# Nanobody mutations against a Cohnella starvation-inducible DNA-binding protein

Target, starvation-inducible DNA-binding protein from Cohnella: MPKIQNNLNQNLADWSVIYFKLHHFHWYVKGPHFQTLHLKFEELYDFAAISLDEVAERILSIGGKPASTMKEYLSLTKVKEGGDETKDVDMVKAVIDDFILLTNGLNETMELAEEAGDAPTADLLTKQVEALQKHIWMLSATAGINVPTKVKA

Starting nanobody, numbered sequentially along the chain: QVQLVESGGGLVQAGGSLRLACIASGRTSILNIMAWFRQAPGKEREFVAAIWRALGVAYYGESVKGRFTISRDNAKNTVYLQMNRLKPEDTAVYFCAASKKFSLEVGYEEDYNFWGQGTQVTVSS

Computed backbone of the complex, before any changes:
Amino acid sequence: MPKIQNNLNQNLADWSVIYFKLHHFHWYVKGPHFQTLHLKFEELYDFAAISLDEVAERILSIGGKPASTMKEYLSLTKVKEGGDETKDVDMVKAVIDDFILLTNGLNETMELAEEAGDAPTADLLTKQVEALQKHIWMLSATAGINVPTKVKA
Amino acid sequence: QVQLVESGGGLVQAGGSLRLACIASGRTSILNIMAWFRQAPGKEREFVAAIWRALGVAYYGESVKGRFTISRDNAKNTVYLQMNRLKPEDTAVYFCAASKKFSLEVGYEEDYNFWGQGTQVTVSS
Repeated sequence: MPKIQNNLNQNLADWSVIYFKLHHFHWYVKGPHFQTLHLKFEELYDFAAISLDEVAERILSIGGKPASTMKEYLSLTKVKEGGDETKDVDMVKAVIDDFILLTNGLNETMELAEEAGDAPTADLLTKQVEALQKHIWMLSATAGINVPTKVKA
Repeated sequence: QVQLVESGGGLVQAGGSLRLACIASGRTSILNIMAWFRQAPGKEREFVAAIWRALGVAYYGESVKGRFTISRDNAKNTVYLQMNRLKPEDTAVYFCAASKKFSLEVGYEEDYNFWGQGTQVTVSS
């Protein structure tokens, strides 16, 4: 149980920092895609708000203590805060990278939950991972990112 | 924990087609990406194709793009590689691989946790 709770708190911290990072992007995006991206970043921070609350409440429901301060989130998170992106496409790429990082963090927690027979945790995180992968696919298409294949040595 | 078994390899004339299958068994719920790699004699293993298991988004190596199609049937825990317009250069052992980790960079063999034994594909002139 502590192992699952520790991982859930990592996931919660990452969600929480992504939530604020998406607000930064929503406020600061400029360029030819402003109208679309201003709305998209809002949609995504609304998604992050719901998702972080689901994780925090799951921690509570299994007897844990969710991280709940900015200091705790910054100390736990693997997500880099925003602020250095200069182009709208760089903001989209940052969100894609953060969603990939979070997807893999959630997958690690799902593996622990399945090993422990914690089906409700695994089910919750499966739904979040599926949604994240859909957003990654759509954002990649929006940014015109060619997904690299590491074909050559 | 997870076993991958390839089938469908064989000998085919240039211009022909083959369909490979990879059946996953065991704890398949942890798999995010499935892929095909190939290795010709004396050469390094080469990325062929990958697919996101959940959404079915597919990626291809440049040498097979437009000729090969990767697909999956999650109900059967199976991934397929349809190989069309085969060339002698496609001759190799084809390996099925699977990763627990999600990534957009799908061509790095070291990122794949599970591997099949391989199936031989031989394309004659």

Every structure and binding change here comes from computation, not measurement.

## Round 1: Y to N at position 108

The prediction for this CDR3 mutation is that binding goes up. The binder's Y108 rests against target K150, while the smaller asparagine makes no lasting contact. That ring is apparently dispensable, though the contacts don't explain the gain. This becomes the working design.

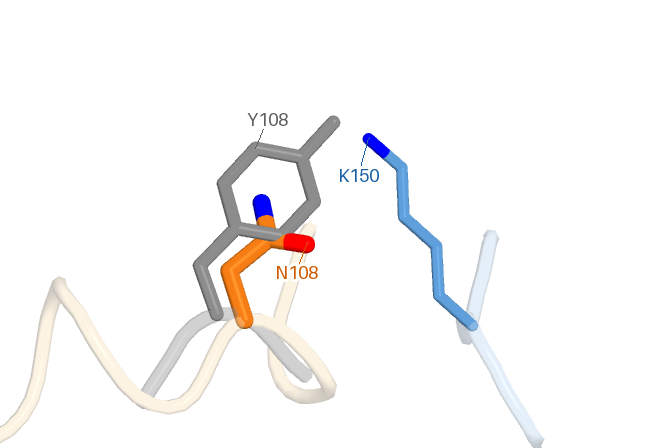
Y to N at 108 beside target K150, with the old side chain gray, the new one orange and target residues blue. Here and below, any dashes link polar atoms that lie close in one sampled model; the text counts only contacts that most of the models share.

## Round 2: E to S at position 105

With serine here, modelled binding is about as strong as in the working design. Neither side chain holds a steady target contact, so this CDR3 charge seems to contribute little. E105 stays.

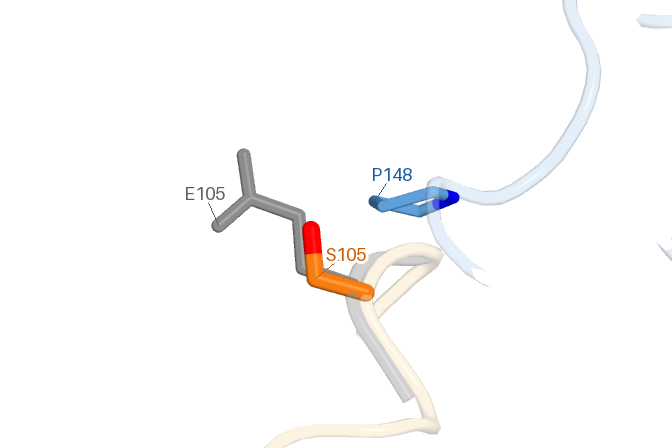
E to S at 105, near target P148.

## Round 3: Y to W at position 59, L to F at position 104

This pair is predicted to hurt binding badly. The binder's Y59 (CDR2) has no stable contact at this stage, while its L104 (CDR3) nestles against target I100 and I136. The variant cannot be placed reliably. A rigid ring may crowd those isoleucines, but the tryptophan could also be responsible. Both are dropped.

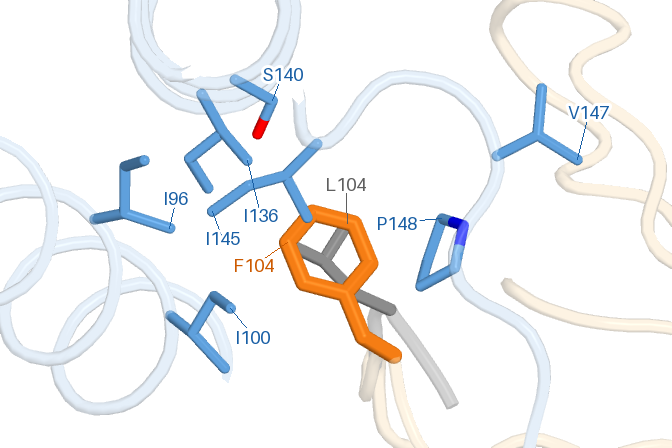
L to F at 104, with target I100, I136 and V147.

## Round 4: E to D at position 105

Aspartate is expected to leave the binder about as able to bind as before. The shorter acid touches target P148, where glutamate has no steady partner, but this brings no clear benefit. E105 stays again.

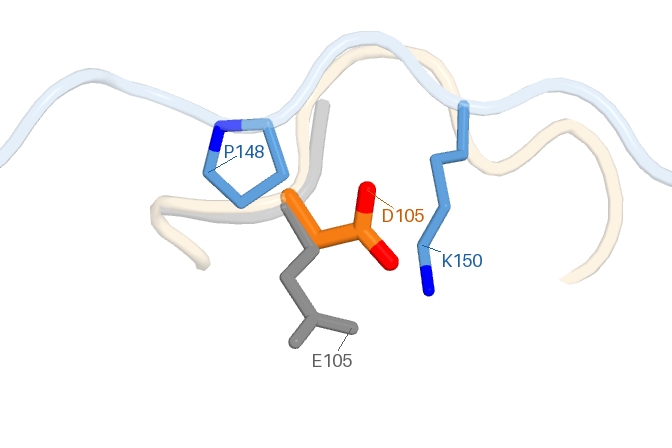
E to D at 105, near target P148 and K150.

## Round 5: N to D at position 32, L to K at position 55

Here the computed call is that binding falls sharply. The binder's N32 (CDR1) hydrogen-bonds to target N107 and Q133, and its L55 (CDR2) lies against Q133 and K134. No dependable pose emerges for the variant. Aspartate cannot donate hydrogen bonds as asparagine does, and lysine might repel K134, so either could be at fault. Neither is kept.

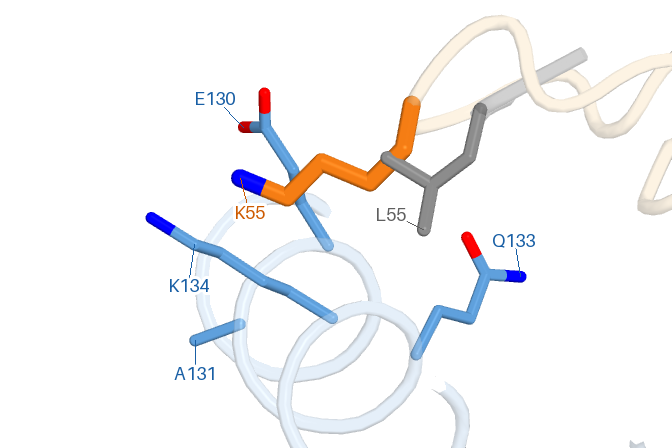
L to K at 55, with target E130, Q133 and K134.

## Round 6: N to D at position 32, F to R at position 102

Predicted binding is far weaker than in the working design. The binder's F102 (CDR3) sits among target I100, T103, Q133 and I136, with its backbone hydrogen-bonded to N104. The variant's placement is uncertain. Burying a charge there is probably costly, but the amide at 32 is lost too, so the effects can't be separated. Both are discarded.

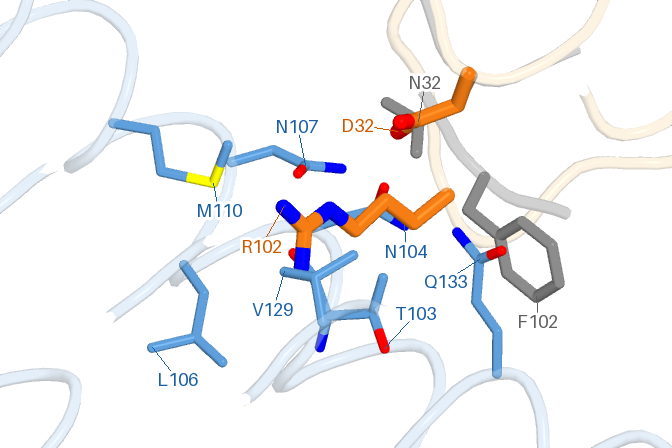
N to D at 32 and F to R at 102, overlaid on the earlier pose near target T103, N107 and Q133.

## Round 7: N to K at position 32

This mutation seems not to matter for predicted binding. Lysine gives up the hydrogen bonds to target N107 and Q133 and leans on N107 instead, while binder K101 settles against target N104. Those hydrogen bonds look replaceable. The working design keeps N32.

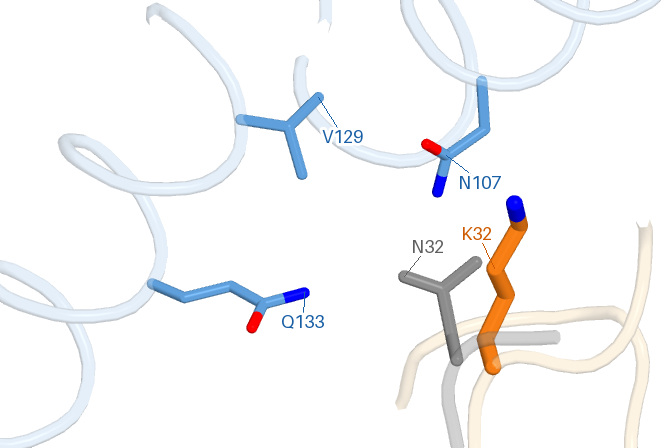
N to K at 32, with target N107, V129 and Q133.

## Round 8: A to Q at position 54

The modelled variant binds about as well as the working design. In CDR2, alanine grazes target E130 and Q133, and glutamine only brushes T126, V129 and Q133. There seems to be room for a longer side chain but little reward, so A54 remains.

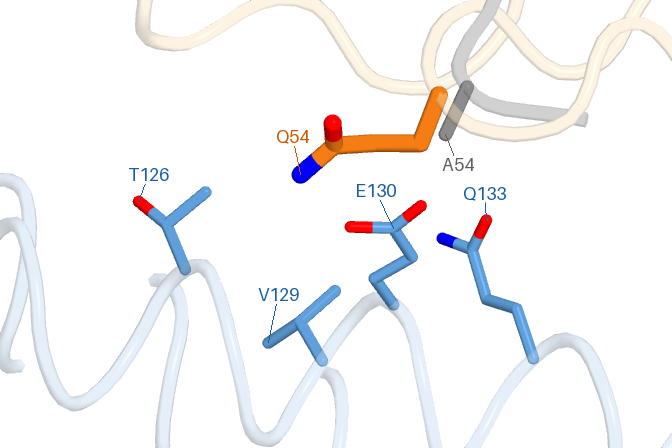
A to Q at 54, with target T126, V129, E130 and Q133.

## Round 9: W to M at position 52, A to G at position 54

The forecast is a steep drop in binding. The binder's W52 (CDR2) presses against target Q133 and W137, while its A54 is peripheral. The variant finds no convincing position. Losing the broad aromatic surface is a plausible cause, though glycine could also loosen the loop. Neither carries forward.

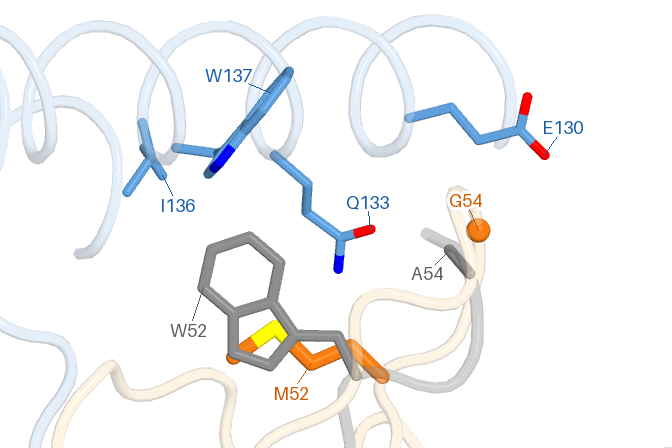
W to M at 52 and A to G at 54, near target E130, Q133 and W137.

## Round 10: F to T at position 102

With threonine, computed binding is much weaker than in the working design, and there is no trustworthy pose. This lone mutation shows how much the model depends on the binder's F102. A small polar side chain probably cannot cover target I100 and I136 as the ring does. F102 stays.

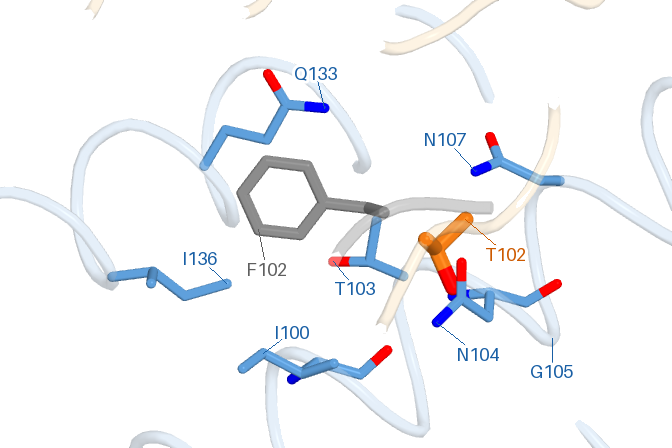
F to T at 102, overlaid on the earlier pose among target I100, T103, Q133 and I136.

## Round 11: L to V at position 104

Valine appears to do major harm to predicted binding. Leucine reaches target I100 and I136, whereas the variant has no reliable placement. Valine is also hydrophobic, but it is shorter and branches closer to the backbone, which suggests that shape matters here. L104 is retained.

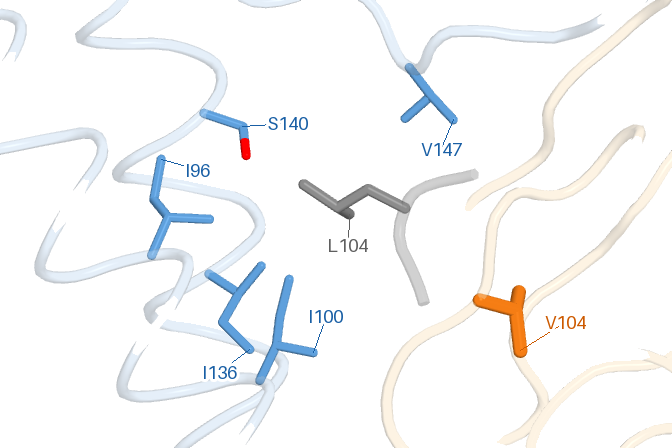
L to V at 104, overlaid on the earlier pose near target I100 and I136.

## Round 12: F to L at position 102, E to D at position 105

This variant is expected to be far less able to bind, and its pose is unresolved. Aspartate at 105 was neutral alone, so suspicion falls on position 102. Leucine stays nonpolar but presumably lacks the ring's fit between target I100, T103, Q133 and I136. The pair is dropped.

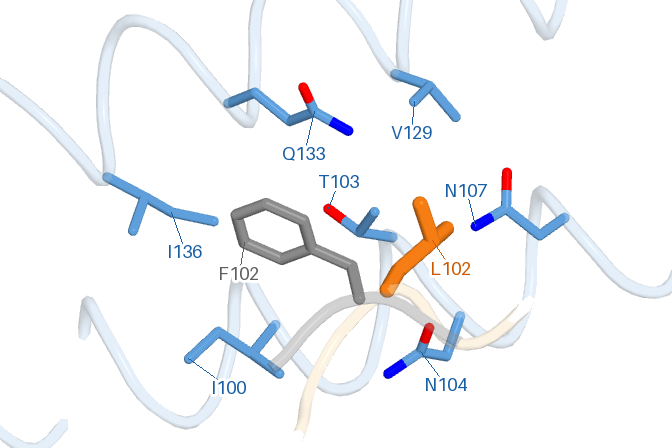
F to L at 102, overlaid on the earlier pose among target I100, T103, Q133 and I136.

## Round 13: K to T at position 101

The call from the model is that binding stays roughly flat. Lysine and threonine both just skim target N104, so this CDR3 position seems undemanding despite adjoining the binder's F102. K101 stays.

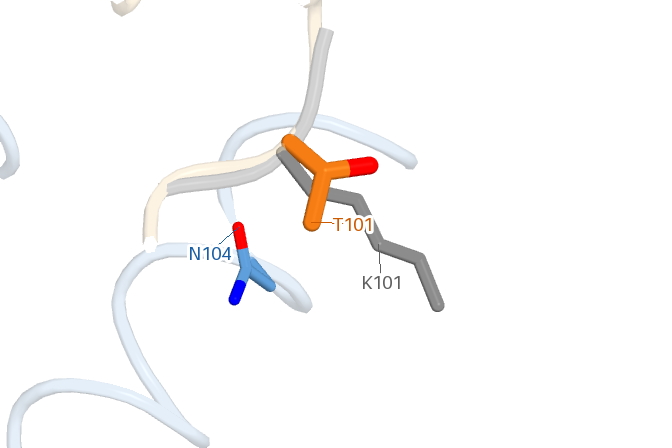
K to T at 101, beside target N104.

## Round 14: F to M at position 102, L to M at position 104

Modelled binding is far weaker than in the working design, with no credible pose. Both original residues bear on target I100 and I136. Flexible methionines may fit that patch less snugly, though the loss can't be assigned to either one. Neither is adopted.

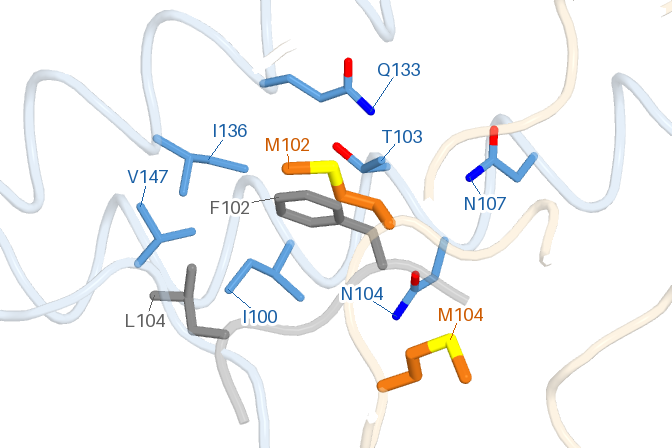
F to M at 102 and L to M at 104, with target I100, T103, Q133 and I136.

## Round 15: S to R at position 29

Arginine in this CDR1 position looks helpful to predicted binding. Serine offers only a hydrogen bond to target E114. Arginine forms salt bridges with E114 and D123, hydrogen-bonds to T126 and the backbone of A122, and lies along M110, E114 and A122. Its reach and positive charge likely suit this acidic patch. R29 joins the working design.

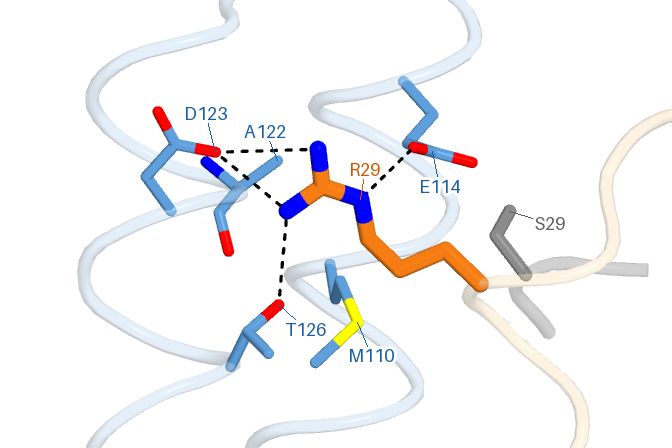
S to R at 29, with target M110, E114, A122, D123 and T126.

## Round 16: N to R at position 32, L to I at position 104

The pair is predicted to leave the binder much less able to bind. Beforehand, N32 hydrogen-bonds to target N107 and Q133 and L104 contacts target I100, but afterwards no pose is dependable. Isoleucine branches early like valine, which may matter, though arginine could be too bulky at 32. Both are dropped.

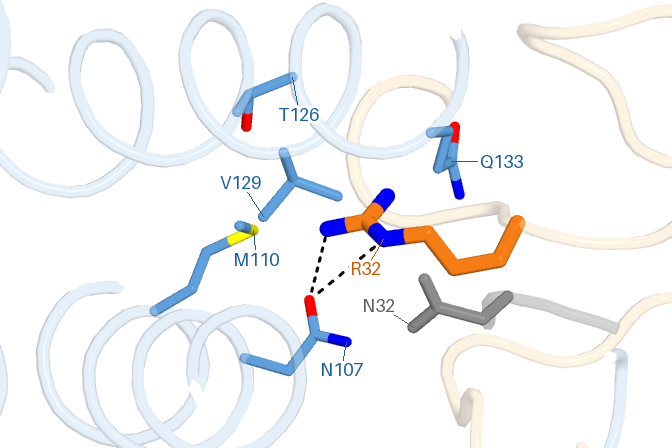
N to R at 32, with target N107, M110, V129 and Q133.

## Round 17: N to L at position 32, R to P at position 53

The computed verdict is that binding rises sharply. Leucine trades the hydrogen bonds to target N107 and Q133 for packing against N107. Position 53 (CDR2) has no steady target contact before or after. Elsewhere, binder I30 gains a backbone hydrogen bond to target N107 and rests on M110, and binder A54 meets target E130, while binder R29 loses its hydrogen bond to T126.

Proline may stiffen CDR2 and leucine may help seat CDR1, but neither is tested alone, so the credit goes to the pair. Both are kept.

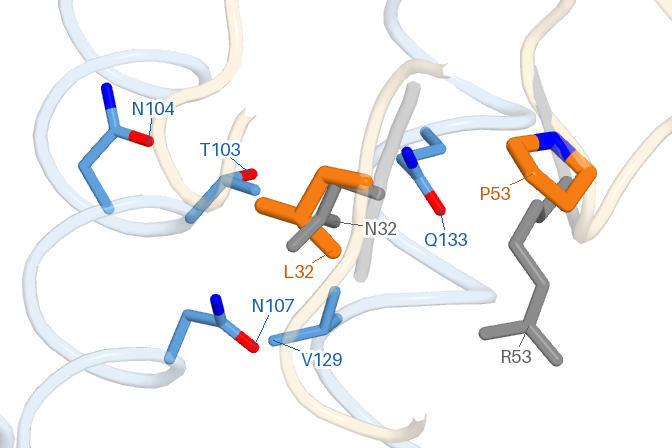
N to L at 32 and R to P at 53, with target N107, V129 and Q133.

## The final design

The best design carries S to R at position 29, N to L at 32, R to P at 53 and Y to N at 108. It is predicted to bind far better than the starting nanobody, with a confidently modelled interface.

Final sequence: QVQLVESGGGLVQAGGSLRLACIASGRTRILLIMAWFRQAPGKEREFVAAIWPALGVAYYGESVKGRFTISRDNAKNTVYLQMNRLKPEDTAVYFCAASKKFSLEVGNEEDYNFWGQGTQVTVSS

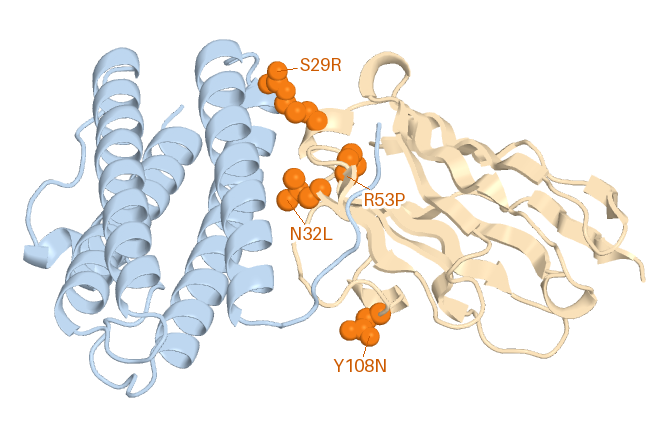
The final complex, with the target pale blue, the binder pale orange and the mutated side chains as orange spheres.

## What this target wants from a binder

The predictions favor closely fitting hydrophobic side chains on the target's helical patch around I100 and I136. In the binder, that means phenylalanine at 102 and leucine at 104. Every variant altering either fares far worse, even with conservative replacements, although only threonine at 102 and valine at 104 are tested alone.

Toward the target's acidic residues, the models favor long, positive side chains: binder R29 pairs with E114 and D123, and binder K100 with E111. Leucine at 32 against target N107 is favored together with proline at 53.

In CDR2, the final model places W52 and V57 on target W137, and L55 on Q133 and K134, which argues for keeping them nonpolar. The backbones of binder G56 and A58 also hydrogen-bond to target V151 and T149, respectively.

Binder positions 54, 101 and 105 tolerate the single mutations tried without a predicted gain, and 108 does better with asparagine than tyrosine. Above all, the predictions advise against shrinking or reshaping F102 and L104, with more tentative warnings against replacing W52 or putting a charge at 55.